# Reshaping a nanobody against an ArsR family regulator

The target is an ArsR family transcriptional regulator from Carnobacterium, possibly just one domain of it, and the binder is a 113-residue nanobody.

Target sequence: MEQDYKVYAKALKVLSDETRLKIIDLLGDGELCACDLLREFSITQPTLSYHMKTLCDSGLVVSRKDGSMVKYTIDHESLNALKTFFKHMSSGMPV

Starting design: QVQLVESGGGLVQPGRSLRLSCAASGYIDDILWMAWYRQAPGKQRELVASINLFGKTDYADSVKGRFTISRDNGKNTVYLQMNSLKPEDTAVYYCNVNDDDYWGQGTQVTVSS

Modelled complex:
């Protein structure tokens, strides 16, 4: 298996934030807009925009324009890469 | 803050190839998204290609199939392989990280017979 620890470390650093973890959890139920997400937090819109930019730059979240609105979804391929990485660590691979 | 150094530009004939490199240094731990922009004289800077942390790429329609972006996460370096160059590709090419408003000097690419 190719080792890509720098990618995983950066991705885990992105997820090591309480707000970003909650955002990922909320998006697990489907696509949301910024207004939907703002209702779940006691943060400002600029603060949410920073978190969403970080998540999108990492590739863990995808944004799309829907008219004047921006909507967000999880990128399941990228999230599954993290799951697979952890699964390999716990799978009882030969020593 | 991050420092960006572009290289690999030059004068080439149409149909030829160039490979651009951009090395990032300084505060590199937060670099997630990397990209190449270009700016021709009298035009606005435009996004050419981007690559996210997990390696998913995106391209401007004008360069699809001809240009390939890649990155070396160990060296915090982004590359642009430019094949089948056309005169309309003539521009100063800039790399960028996280779509921030920090720019290097750029590297000139001139495609001319």
């Amino acid at each position: 298996m190719e080792q890509d620890y720098k990618v995983y470390a950066k991705a885990l650093k992105v997820l090591s934030d309480e707000t970003r973890l909650k955002i990922i959890d909320l998006l697990g139920d489907g696509e949301l807009c910024a207004c939907d997400l703002l209702r779940e937090f006691s943060i400002t819109q600029p603060t949410l925009s920073y978190h969403m930019k970080t998540l999108c730059d990492s590739g863990l979240v995808v944004s799309r324009k829907d008219g004047s609105m921006v909507k967000y979804t999880i990128d399941h391929e990228s999230l599954n890469a993290l799951k697979t990485f952890f699964k390999h660590m716990s799978s009882g691979m030969p020593v | 803050q991050v420092q960006l150094v572009e290289s690999g530009g030059g004068l080439v004939q149409p149909g030829r190839s160039l490979r651009l490199s951009c090395a990032a240094s300084g505060y590199i731990d937060d670099i997630l998204w990397m990209a190449w922009y270009r700016q021709a004289p009298g035009k606005q800077r435009e996004l050419v290609a981007s690559i996210n942390l997990f390696g998913k790429t995106d391209y401007a329609d004008s360069v699809k199939g001809r240009f390939t972006i890649s990155r070396d996460n160990g060296k915090n370096t982004v590359y642009l392989q430019m094949n089948s160059l056309k005169p309309e590709d003539t521009a100063v090419y800039y790399c960028n990280v996280n779509d921030d408003d920090y720019w290097g000097q750029g590297t000139q690419v001139t495609v001319s017979s």

Nothing here is measured: both the structures and the effects on binding are computed. Residues are numbered sequentially along each chain, without an antibody numbering scheme.

The starting design sits on a mostly helical surface. In CDR1, L32 lies against target V14, T54, D57 and S58, and W33 rests on target D57. In CDR2, L53 and F54 cover a hydrophobic patch around target V7 and A11. Salt bridges join binder D30, K56 and D100 to target K13, D75 and K53, respectively. Each trial alters the best design so far, called the parent.

Trial 1. W33→D and N52→D put acids in place of residues that touch target D57 and G59, respectively. Under these changes, the interface is predicted to become far weaker. No reliable pose emerges, and the parent stays. Repulsion from target D57 is plausible, though the two changes cannot be judged separately.

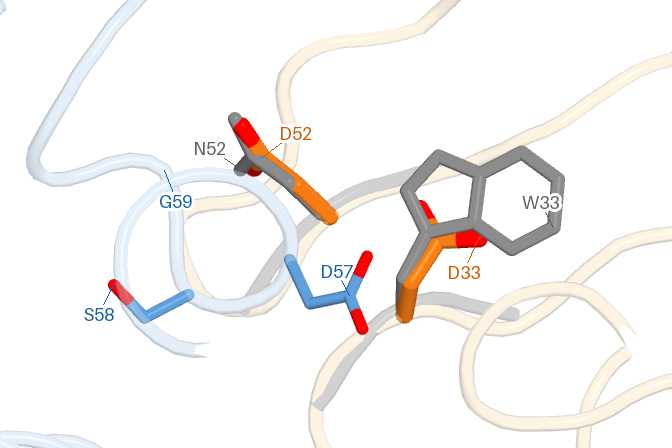
W33→D and N52→D near target D57, S58 and G59, with old side chains in gray, new ones in orange and target residues in blue. Here and below, any dashes link polar atoms that lie close in one sampled model; the discussion ignores those that don't recur across predictions.

Trial 2. L53→I moves the branch point of a CDR2 side chain nestled against target V7, K10, A11 and S58. What it produces is essentially unaltered predicted binding, so the parent stays. Isoleucine keeps all of those partners except S58, and a few contacts elsewhere lapse. Either aliphatic shape seems adequate for this patch.

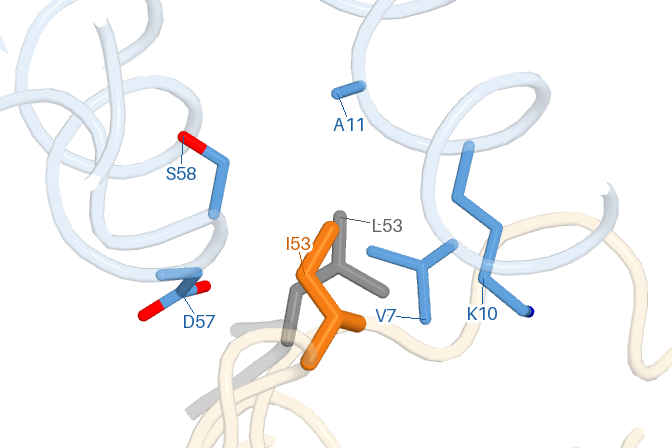
L53→I among target V7, K10, A11, D57 and S58.

Trial 3. D29→L removes a CDR1 acid that only grazes target K10 and K13. Predicted binding suffers, and the change is dropped. Leucine finds no lasting partner on the target. The aspartate may help by attracting the nearby lysines, which does not require close contact.

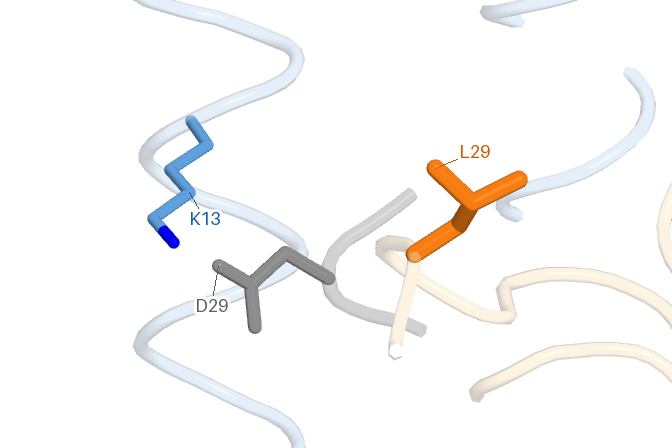
D29→L near target K13.

Trial 4. W33→R replaces the ring resting on target D57, while F54→Q replaces the one against target V7, A11, L60, S78 and A81. In terms of predicted binding, the pair makes the binder superior to the parent, and both changes carry forward. R33 still lies against target D57, now with a complementary charge. Q54 hydrogen-bonds to the backbone of target S58 and touches G59 and S78, while binder D99 gains a salt bridge with target K53. A better polar match may explain the gain, but this trial cannot divide the credit.

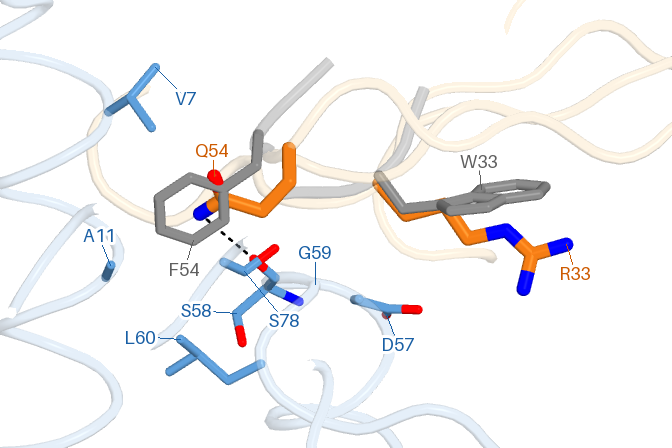
W33→R and F54→Q with target V7, A11, D57, S58, G59, L60 and S78.

Trial 5. I31→V trims a CDR1 residue whose backbone hydrogen-bonds to target K10. With this change, modelled binding holds steady, and the parent stays. Valine keeps the bond, although binder L32 loses touch with target S58. A bond made by the backbone can presumably tolerate a slightly smaller side chain.

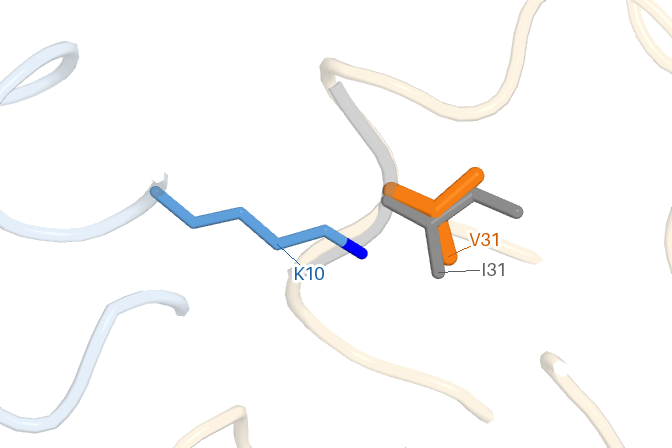
I31→V beside target K10.

Trial 6. L32→G strips away a side chain lying on target V14, D57 and S58, and N98→R alters a CDR3 residue whose backbone bonds to target K53. The pair is expected to impair binding severely and is dropped. The binder has no dependable placement. Glycine may leave a gap and loosen CDR1, while arginine may repel target K53; either could be responsible.

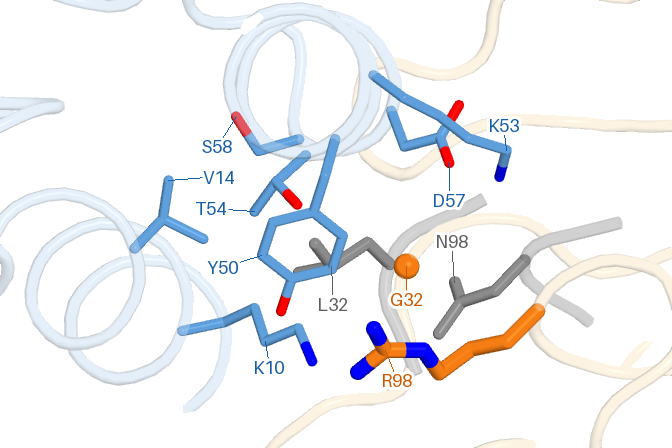
L32→G and N98→R with target residues including V14, K53, D57 and S58.

Trial 7. D29→L returns, now in the parent carrying R33 and Q54, where the aspartate still just brushes target K10 and K13. Under this change, the computed interface becomes far weaker, so D29 stays. This time there is no trustworthy pose to inspect. Losses in two backgrounds suggest that the aspartate matters, perhaps through charge or loop shape.

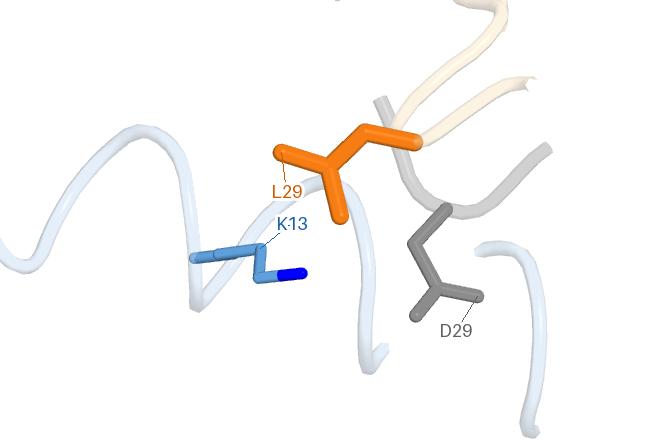
D29→L in the updated parent, near target K13.

Trial 8. G55→S adds a small side chain at a CDR2 position with no persistent target contact. The predicted result is much the same binding, and the parent is kept. Serine does not engage the target either, which likely explains why so little happens.

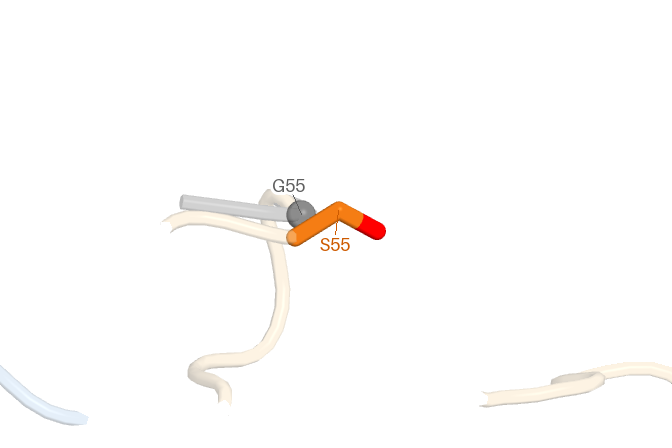
G55→S, with no target residue close enough to draw.

Trial 9. D99→T replaces a CDR3 acid that forms a salt bridge with target K53 but also sits near the negative charge of target D57. Predicted binding improves, and this becomes the parent. Threonine still touches target K53 and hydrogen-bonds to D57 through both backbone and side chain. Binder D101 picks up a salt bridge with that lysine, while binder N52, N73 and G74 lose contacts. Trading a repulsion for hydrogen bonds probably outweighs those losses.

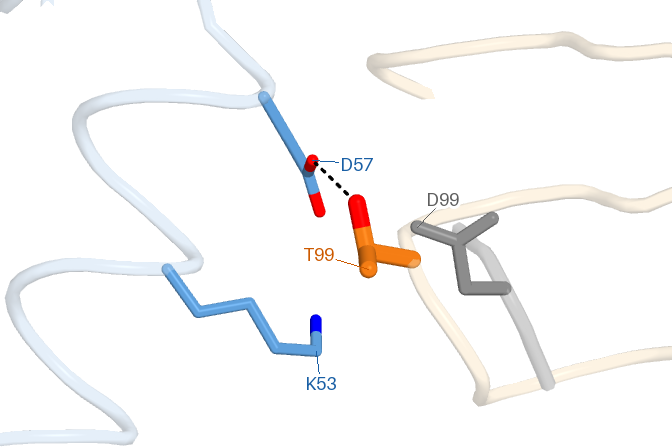
D99→T beside target K53 and D57.

Trial 10. D101→L removes the CDR3 acid that has just paired with target K53. In terms of binding, the result is predicted to be superior to the parent, and it carries forward. Leucine makes no stable target contact, but binder D100 takes over the salt bridge, and binder L32 loses its contact with target S58. The loop may sit better with D100 as the lysine's partner, though the contacts alone do not explain the gain.

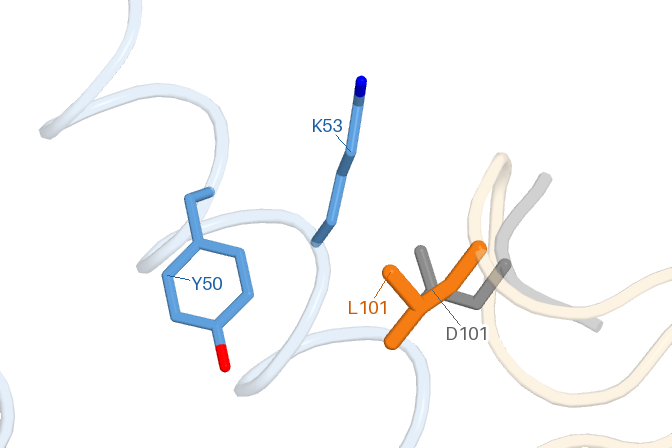
D101→L near target Y50 and K53.

Trial 11. D29→S removes the acid skimming target K10 and K13, and Q54→E puts a charge on the residue bonded to the backbone of target S58. With both, modelled binding weakens sharply, and neither is kept. No convincing pose is found. Glutamate cannot donate a hydrogen bond as glutamine does, but losing D29 has already proved costly in the predictions, so the cause remains open.

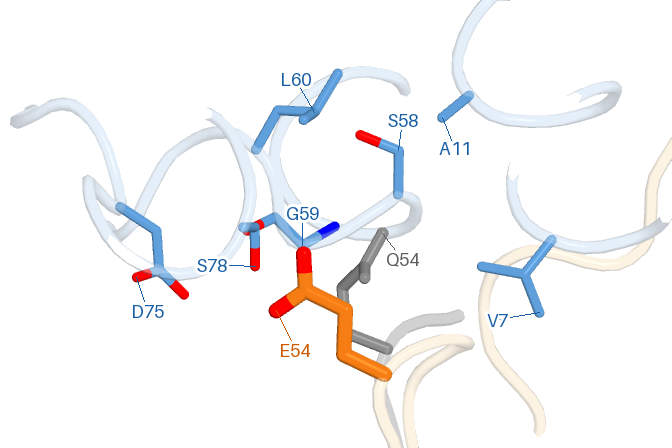
Q54→E laid onto the parent's pose, near target residues including S58, G59, D75 and S78.

Trial 12. R33→W restores the original tryptophan where arginine lies against target D57. This is expected to impair binding greatly, so R33 stays. The variant has no reliable pose. Changed alone, the arginine shows its value in this parent, plausibly from its positive charge beside the target's acid. Tryptophan is accommodated in the starting design, so the surrounding residues seem to matter too.

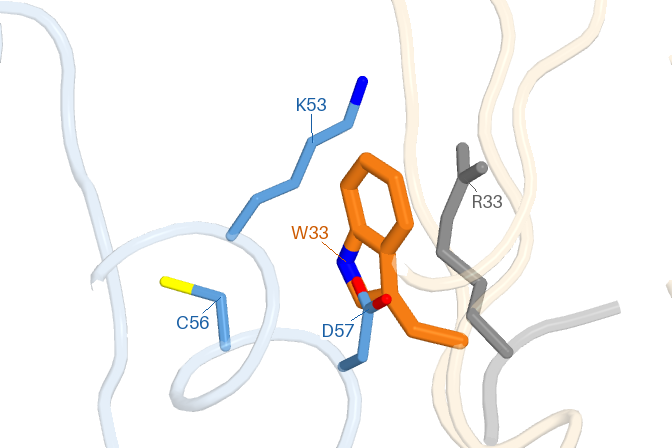
R33→W near target K53, C56 and D57.

Trial 13. D29→Y replaces the acid at the fringe of target K10 and K13, while L53→F enlarges the residue on target V7, K10, A11 and S58. Under these changes, the predicted interface becomes far weaker, and the parent stays. Tyrosine reaches target A9 and K13. Phenylalanine keeps leucine's packing partners but lacks its backbone hydrogen bond to target D57, and binder Q54 trades packing for a hydrogen bond to target S78. Lost charge, added bulk or both may outweigh the new contacts.

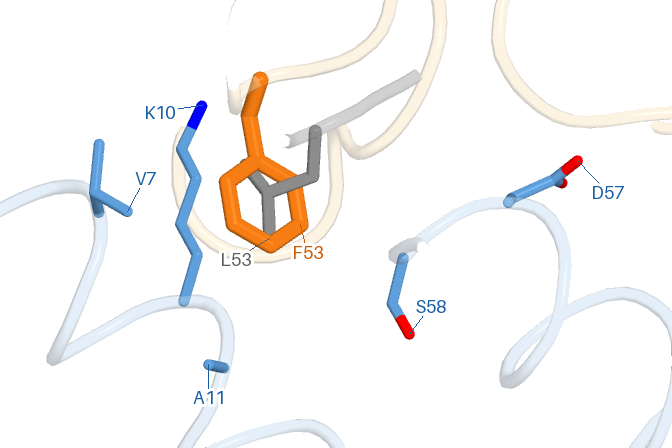
L53→F among target V7, K10, A11, D57 and S58.

Trial 14. T99→L removes the hydroxyl that bonds to target D57, and D100→S removes the acid paired with target K53. What they produce is much weaker predicted binding, and both are dropped. The binder cannot be placed with confidence. CDR3 probably needs at least one of these polar links, though this trial cannot say which.

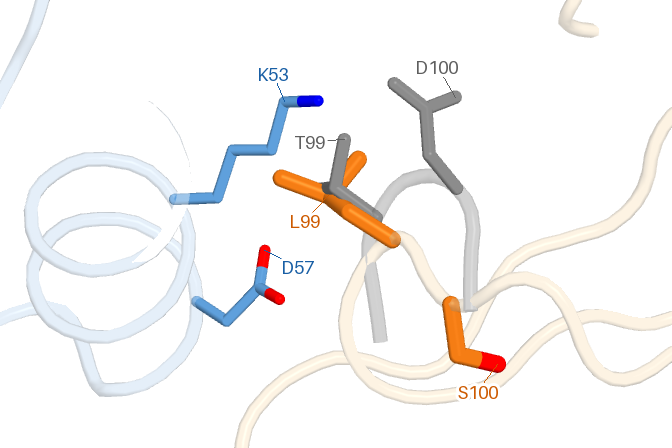
T99→L and D100→S laid onto the parent's pose, beside target K53 and D57.

Trial 15. Q54→F brings back the original ring where glutamine bonds to the backbone of target S58 and touches G59 and S78. Computed binding suffers, so Q54 stays. Phenylalanine recovers its contacts with target V7, A11, L60, S78 and A81, but binder L53 loses its backbone bond to target D57, and binder T99 slips off target K53. In this parent, the hydrogen bonds appear to be worth more than broader hydrophobic coverage.

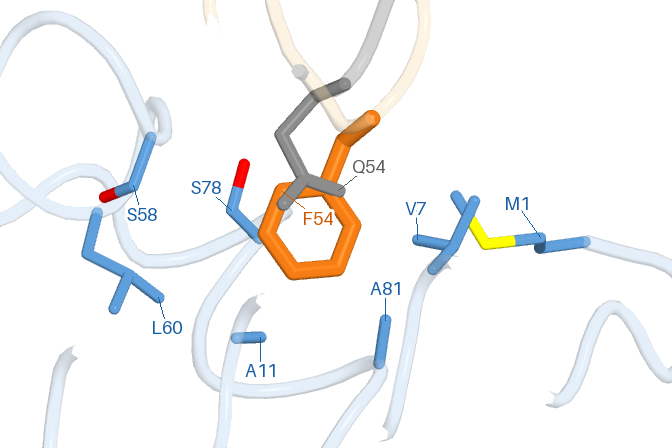
Q54→F with target residues including V7, A11, S58, L60, S78 and A81.

Trial 16. D29→W puts a large ring at the position grazing target K10 and K13, and I31→D puts an acid where the backbone bonds to target K10. The pair is predicted to make the binder far inferior to the parent and is dropped. No credible pose results. An acid at position 31 apparently cannot rescue this variant, and losing the isoleucine may itself unsettle the loop.

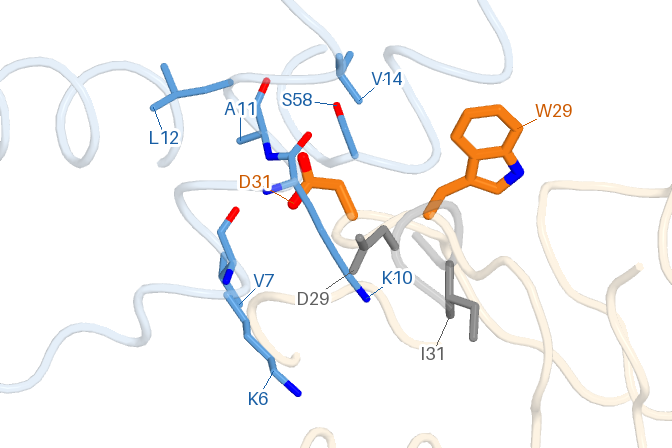
D29→W and I31→D laid onto the parent's pose, near target residues including V7, K10, A11 and V14.

Trial 17. L53→Y replaces the leucine that covers target V7, K10, A11 and S58 and bonds backbone to backbone with D57. With tyrosine, predicted binding weakens, and the parent stays. The ring lies against target K6, V7 and K10, giving up A11, S58 and the backbone bond. Binder Q54 also loses its bond to target S58, despite gaining one to S78. The larger side chain probably shifts CDR2 out of its close fit.

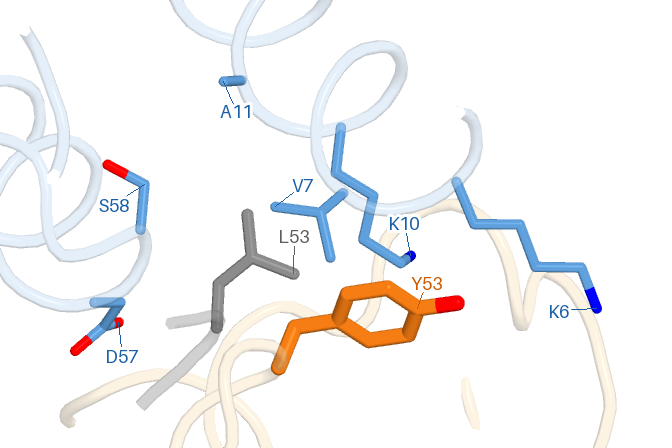
L53→Y among target K6, V7, K10, A11, D57 and S58.

Trial 18. I28→E and I31→Y change CDR1 isoleucines whose backbones hydrogen-bond to target K10. Together they are expected to impair binding severely, and neither is kept. Glutamate has no sustained target contact, and tyrosine only brushes the lysine. One or both isoleucines may hold the loop in the shape those backbone bonds require.

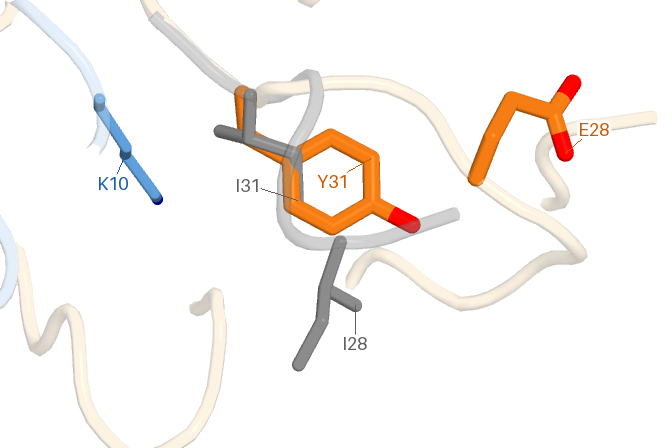
I28→E and I31→Y near target K10.

The best design overall comes from trial 10 and carries W33→R, F54→Q, D99→T and D101→L. It is predicted to bind far better than the starting design, with a confidently modelled interface.

Final design: QVQLVESGGGLVQPGRSLRLSCAASGYIDDILRMAWYRQAPGKQRELVASINLQGKTDYADSVKGRFTISRDNGKNTVYLQMNSLKPEDTAVYYCNVNTDLYWGQGTQVTVSS

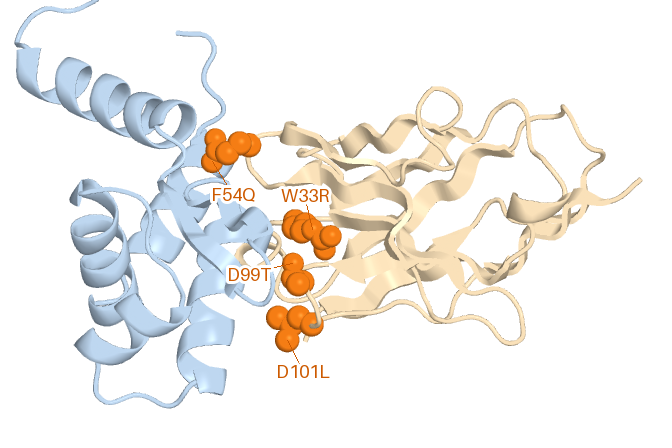
The final complex, with the target in pale blue, the binder in pale orange and side chains that differ from the start as orange spheres.

The predictions favor a binder that complements the target's D57 and K53. That means arginine at binder position 33, a neutral hydrogen-bonding threonine at 99 and an acid at 100 to meet the lysine. Leucine is preferred to aspartate at 101, for reasons that remain unclear.

Along the target's V7 to V14 stretch, they favor aliphatic side chains of modest size: leucine at binder position 32, and leucine or isoleucine at 53. Next door, glutamine at 54 reaches the target's backbone. The best designs also keep binder D29 near the target's lysines, along with isoleucine at 28 and isoleucine or valine at 31, whose backbones meet target K10.

In the final binder, the predictions argue against leucine at 29, tryptophan at 33, tyrosine at 53 and phenylalanine at 54. New acids near target D57 to G59 and glycine at binder position 32 also look risky, although that evidence comes from paired changes.